# A minibinder against bacterial histidinol-phosphatase

The target is a bacterial histidinol-phosphatase, an enzyme of histidine biosynthesis, or possibly one domain of it. The site spans several loops and the helices and strands beside them.

Target sequence: MLPEARQKELKAFAEKLADIARRVLVAAHARVDTEVEIKSDGTPVTVADKEAERQMRAAIKQAYPDHGILGEEFGPENVDAEYCWVLDPIDGTKSFLSRVPLYVTLIGLRHEGKPVLGIIDQPMLCERIVGDNRTCELNGRPVRVAEVAMKDAVVVSTDLDNVRRLHRDVRWNRLADSVAHVRTWGDGYGHLLVASGRAHVVADPIMNPWDLVPVLPVLRGAGAVVTSWDGGDPIKAGNIIAAAPKLHAEVMRTLRE

Starting minibinder, 93 residues: MTEEELKRKLREIIERAKKGDEEAIEELLRIMRRAGAHFLVRKARAELLERNADVRKIIEELLEAYAEFMRKAGFRDFESFDEQLDYLAKYVR

All structures and effects here are computational: a prediction, with no assay behind it, decides each outcome. Every candidate carries a few swaps in the binder and is compared with the current lead, initially the starting design.

## Helices 2 and 3 and outlying contacts

The first candidate swaps arginine 42 to serine in helix 3 and tyrosine 87 to glutamate in helix 5. It ranks about level and is not kept. Ser42 gives up a salt bridge and backbone hydrogen bond to target Glu73, but also removes a positive charge near target Lys50, which may compensate. Binder Tyr87 has only marginal contacts to lose.

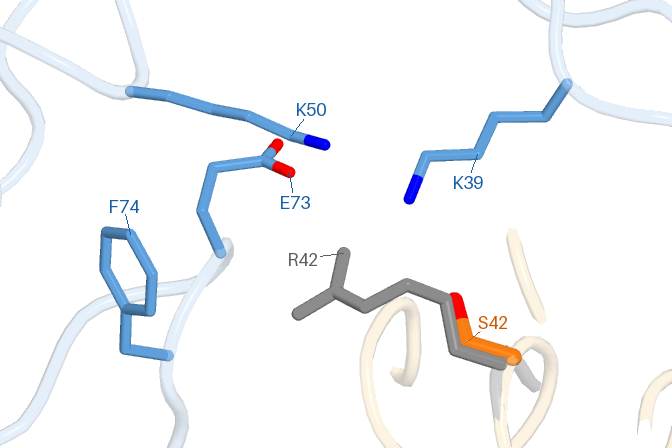
Arginine 42 to serine near target Lys50 and Glu73, with the old side chain gray, the new one orange and target residues blue. These views use one predicted model apiece and draw its polar contacts as dashes; the description keeps to bonds found in a majority of the models.

Next come arginine 34 to glutamate in helix 2, glycine 36 to alanine in the following loop, and histidine 38 to asparagine in helix 3. This candidate ranks far lower and has no reliable pose, so the cause is uncertain. In the lead, His38 rests against target Glu72 and hydrogen-bonds to Glu73, while binder Arg34 and Gly36 only graze the surface.

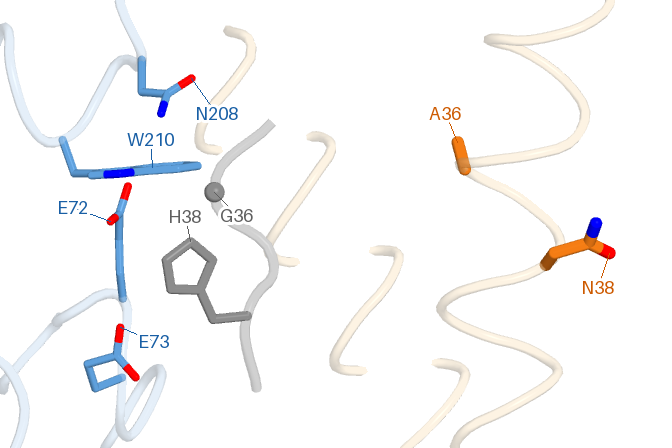
Histidine 38 to asparagine and glycine 36 to alanine, laid onto the earlier pose beside target Glu72, Glu73, Asn208 and Trp210.

Alanine 35 to glycine in helix 2, with arginine 76 to leucine in the loop after helix 4, leaves predicted binding about unchanged, and the lead stays. Leu76 cannot donate arginine's hydrogen bond to the backbone of target Lys236 but still lies against that residue. Binder position 35 remains peripheral.

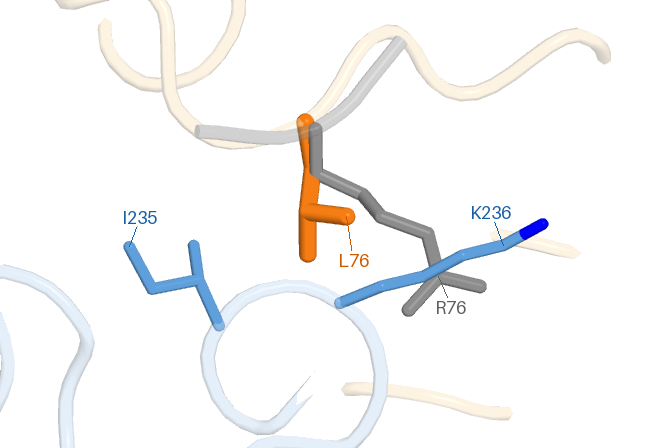
Arginine 76 to leucine beside target Ile235 and Lys236.

## Helices 3 and 4 and their loops

Phenylalanine 39 to tryptophan in helix 3 is combined with lysine 72 to arginine and alanine 73 to methionine in helix 4. The calculation favors the set, which becomes the current lead. Phe39 covers target Gly75 and Pro76; the larger Trp39 also reaches Glu72 and Phe74 and gains a backbone hydrogen bond to Glu72. Binder Arg72 and Met73 both meet target Val79, and Met73 adds Leu70. More buried surface plausibly helps, though no single swap can be credited.

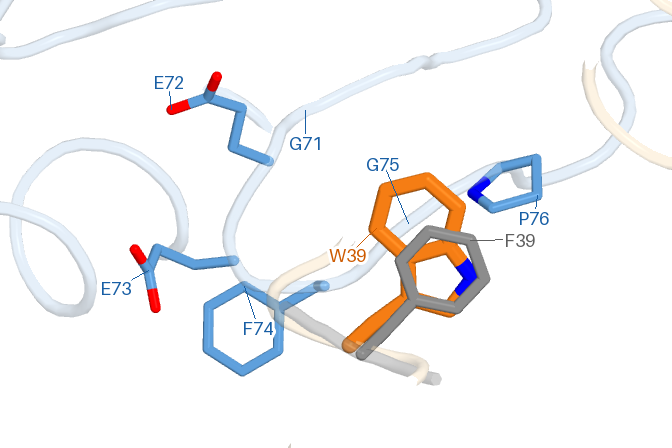
Phenylalanine 39 to tryptophan along the target segment from Gly71 to Pro76.

With methionine 70 to glutamate in helix 4 and phenylalanine 75 to isoleucine in the next loop, the modelled interaction gets much weaker. Ile75 keeps target Pro209 and Ile235 but loses Leu70, Trp210 and Val213. Glu70 drops methionine's light contact with target Pro209 and Trp210, and a charge probably suits this nonpolar patch poorly. Either swap could be responsible.

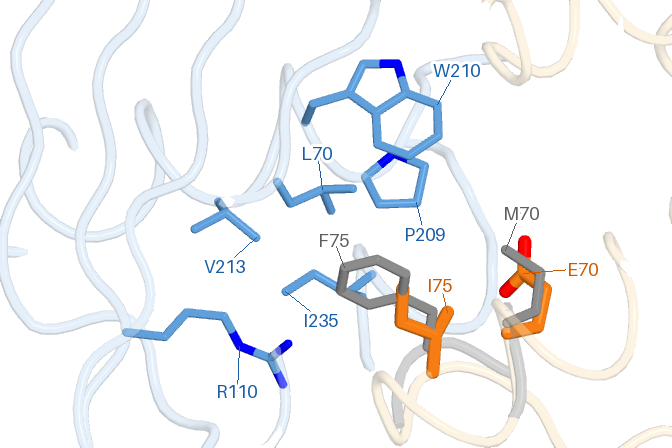
Phenylalanine 75 to isoleucine and methionine 70 to glutamate near target Leu70, Pro209, Trp210, Val213 and Ile235.

Another candidate swaps glycine 36 to asparagine before helix 3, and tryptophan 39 to lysine and arginine 42 to histidine within it. It is predicted to bind far worse. The pose shifts: Asn36 meets target Trp210, but Lys39 only brushes Pro76, and binder residues 38 and 42 both let go of target Glu73. Losing the broad aromatic ring may help unseat the helix.

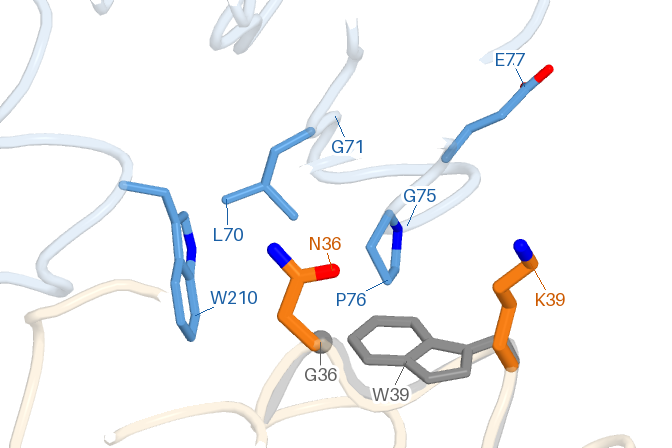
Tryptophan 39 to lysine and glycine 36 to asparagine near target Gly75, Pro76 and Trp210, with the old binder laid onto the new pose.

Arginine 76 to glutamate, together with tyrosine 87 to methionine, is disfavored by the calculation. Glu76 loses both the hydrogen bond and the close fit with target Lys236, despite their opposite charges. Met87 stays marginal. The earlier Leu76 keeps that fit without an overall penalty, so the fit may matter more than the bond.

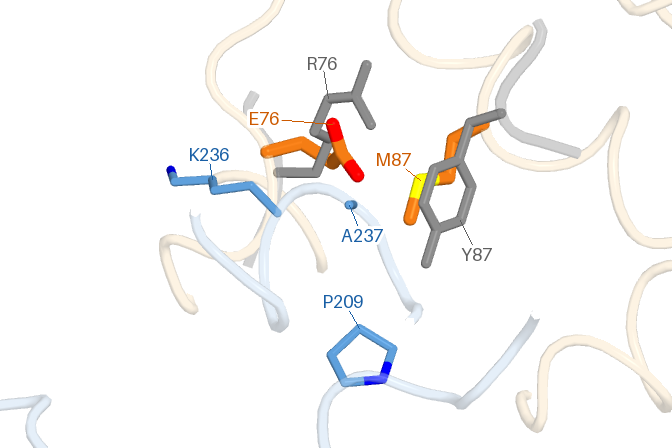
Tyrosine 87 to methionine and arginine 76 to glutamate near target Pro209, Lys236 and Ala237.

## The Arg165 edge and the main face

Leucine 6 to phenylalanine in helix 1 and lysine 90 to leucine in helix 5 make no clear difference to the ranking and are dropped. Phe6 settles against target Arg165. Leu90 trades target Ile206 and a hydrogen bond to the Ala237 backbone for contact with Leu166, so gains and losses may cancel.

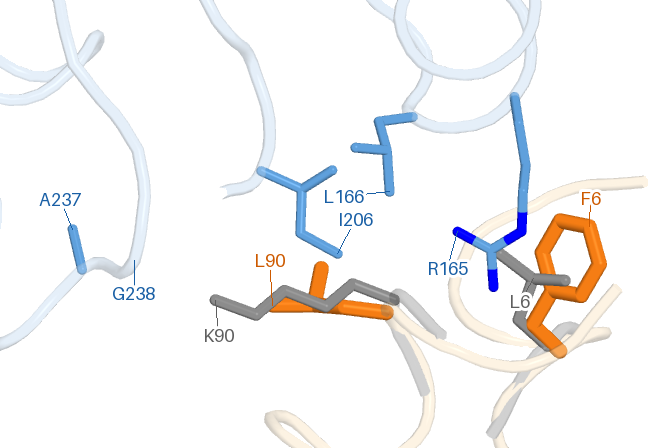
Lysine 90 to leucine and leucine 6 to phenylalanine near target Arg165, Leu166, Ile206 and Ala237.

The pair leucine 6 to arginine and histidine 38 to arginine is predicted to strengthen binding and becomes the current lead. Where histidine hydrogen-bonds to target Glu73, the longer, positively charged Arg38 forms salt bridges with Asp49, Glu72 and Glu73. Arg6 gains a hydrogen bond to the backbone of target Arg165, despite their like charges. Matching the acidic cluster is the likelier benefit, but the swaps are not tested apart.

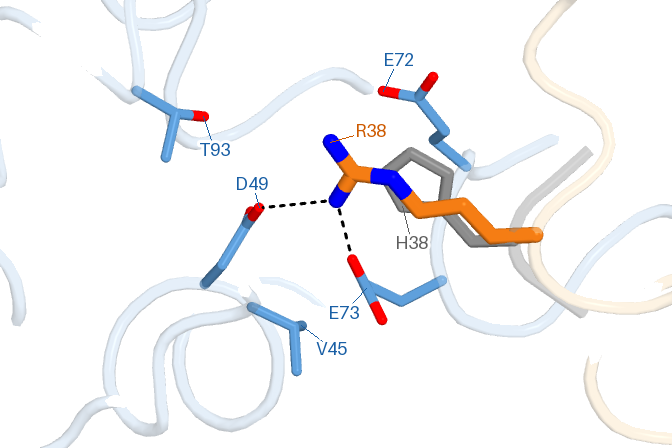
Histidine 38 to arginine among target Asp49, Glu72, Glu73 and Thr93.

A candidate with arginine 6 to tyrosine and, in helix 4, phenylalanine 69 to aspartate ranks lower. Tyr6 replaces the hydrogen bond to target Arg165 with side-chain contact. Phe69 lies against target Leu70, Pro76 and Trp210, whereas the short, charged Asp69 only skims Pro76, probably leaving that nonpolar surface poorly covered.

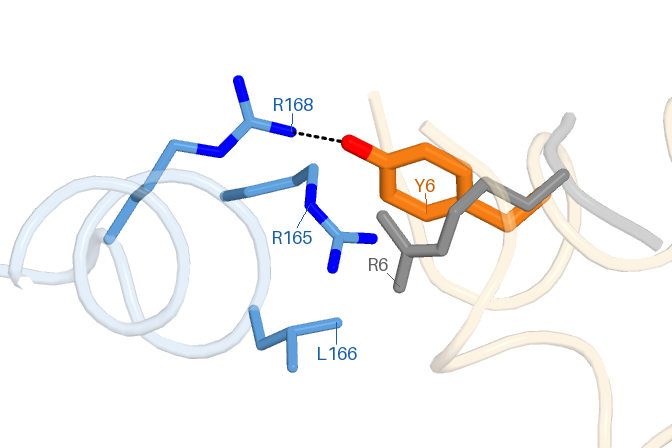
Arginine 6 to tyrosine beside target Arg165, Leu166 and Arg168.

Arginine 33 to histidine in helix 2, methionine 73 to phenylalanine and phenylalanine 75 to isoleucine together rank about the same, so the lead stands. His33 loses arginine's links to target Asp41, Thr43 and Pro44, and Ile75 retains only Pro209. Phe73, however, spreads onto target Leu70, Val86 and Trp210, perhaps replacing the ring lost from binder position 75.

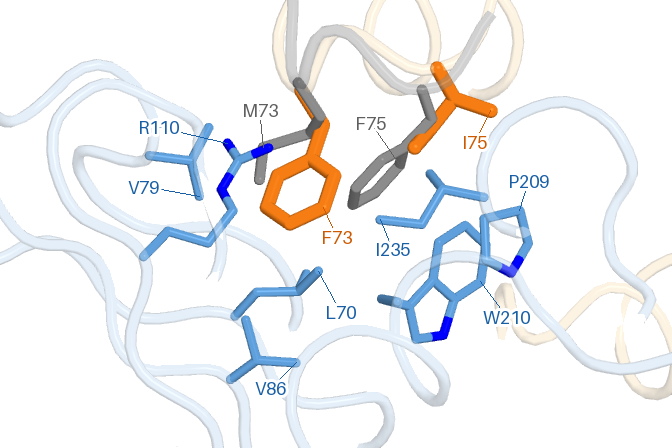
Methionine 73 to phenylalanine and phenylalanine 75 to isoleucine near target Leu70, Val79, Val86, Pro209 and Trp210.

## Helices 3 to 5

Swapping tryptophan 39 to methionine, arginine 42 to serine and lysine 90 to glutamate is predicted to weaken binding sharply. Met39 largely leaves target Gly75 and Pro76, Ser42 loses Glu73, and Glu90 gives up Ile206 and Ala237 for Leu166. Ser42 and similar losses at binder position 90 have appeared in level candidates, which points toward the missing tryptophan, although the new negative charge may contribute.

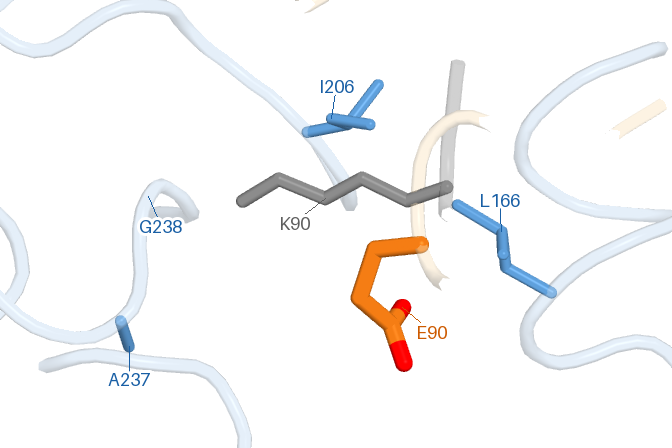
Lysine 90 to glutamate near target Leu166, Ile206 and Ala237.

For phenylalanine 69 to glutamine, with valine 92 to isoleucine in the C-terminal loop, the modelled interaction gets weaker. Ile92 preserves the backbone hydrogen bond to target Arg165. Gln69 keeps target Trp210 but loses Leu70 and Pro76, again suggesting that a polar side chain is out of place here.

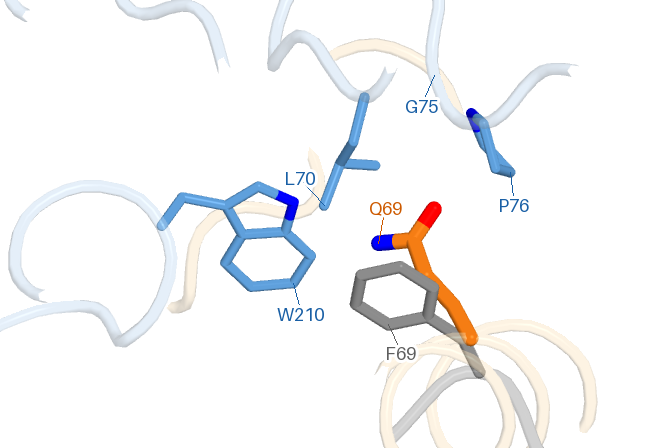
Phenylalanine 69 to glutamine beside target Leu70, Pro76 and Trp210.

The combination of methionine 70 to histidine, methionine 73 to phenylalanine and lysine 90 to tyrosine ranks far lower. Phe73 adds contacts, including target Leu70 and Cys84, while Tyr90 loses hydrogen bonds to Arg165 and Ala237. His70 makes no lasting contact. The contacts do not explain so large a drop, but both candidates that replace binder Met70 fare badly, so it may support the local fold or fit.

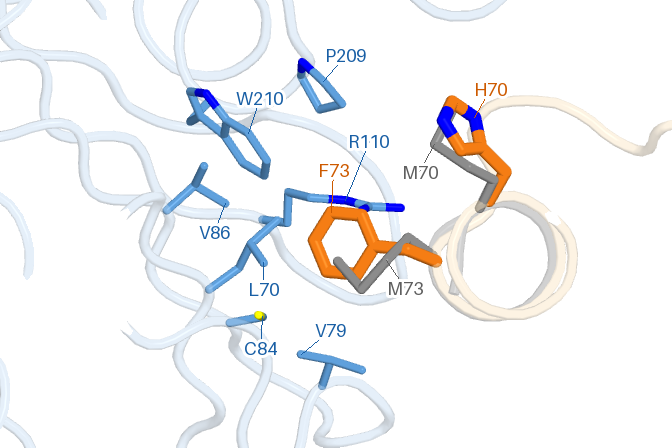
Methionine 73 to phenylalanine and methionine 70 to histidine near target Leu70, Val79, Cys84, Pro209 and Trp210.

Phenylalanine 69 to leucine, with alanine 89 to glycine in helix 5, is predicted to bind better and becomes the current lead. Leu69 keeps target Leu70, Pro76 and Trp210, and binder position 89 has no stable contact in either form. Binder Trp39 regains target Glu72, and binder Met70 closes on Pro209. The smaller leucine may let its neighbours settle, though an effect of the glycine cannot be excluded.

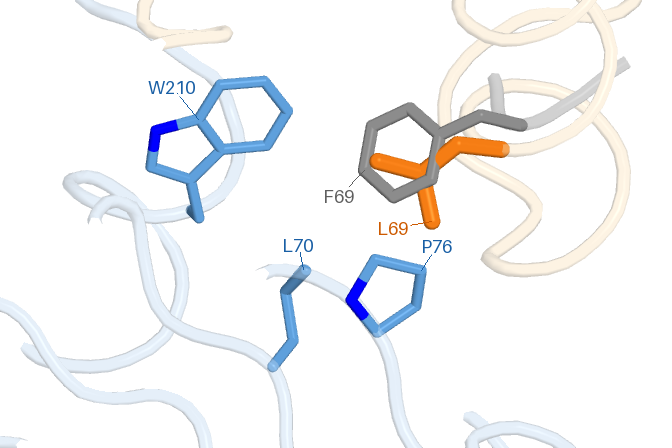
Phenylalanine 69 to leucine beside target Leu70, Pro76 and Trp210.

## The whole interface

That last lead is the best design overall, ranking far above the start with a confidently predicted interface. It carries forward Arg6, Arg38, Trp39, Leu69, Arg72, Met73 and Gly89.

Final sequence: MTEEERKRKLREIIERAKKGDEEAIEELLRIMRRAGARWLVRKARAELLERNADVRKIIEELLEAYAELMRRMGFRDFESFDEQLDYLGKYVR

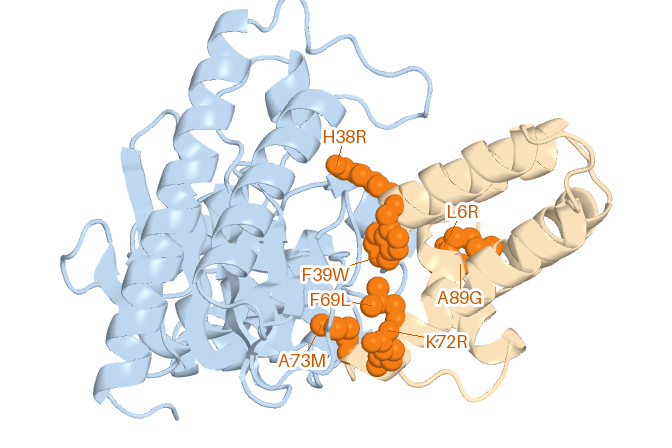
The final complex, with the target pale blue, the binder pale orange and side chains that differ from the start as orange spheres.

Since every swap comes with others, the preferences at single positions are inferences. In binder helix 3, the predictions favor arginine at 38, facing target Asp49, Glu72 and Glu73, and tryptophan at 39, lying along the target loop from Glu72 to Pro76.

Over the nonpolar patch around target Leu70, Val79, Pro209 and Trp210, they favor hydrophobic binder residues: leucine at 69, methionine at 70 and 73, and phenylalanine at 75, though isoleucine there is tolerated alongside Phe73. At the rim, the favored designs have binder Arg6, Arg76 and Lys90 hydrogen-bonding to the target backbone and Arg72 reaching target Asp80. Binder positions 33 and 42 appear more forgiving.

The calculation disfavors candidates with polar or charged side chains at binder positions 69 and 70, lysine or methionine in place of Trp39, or glutamate at 76 or 90.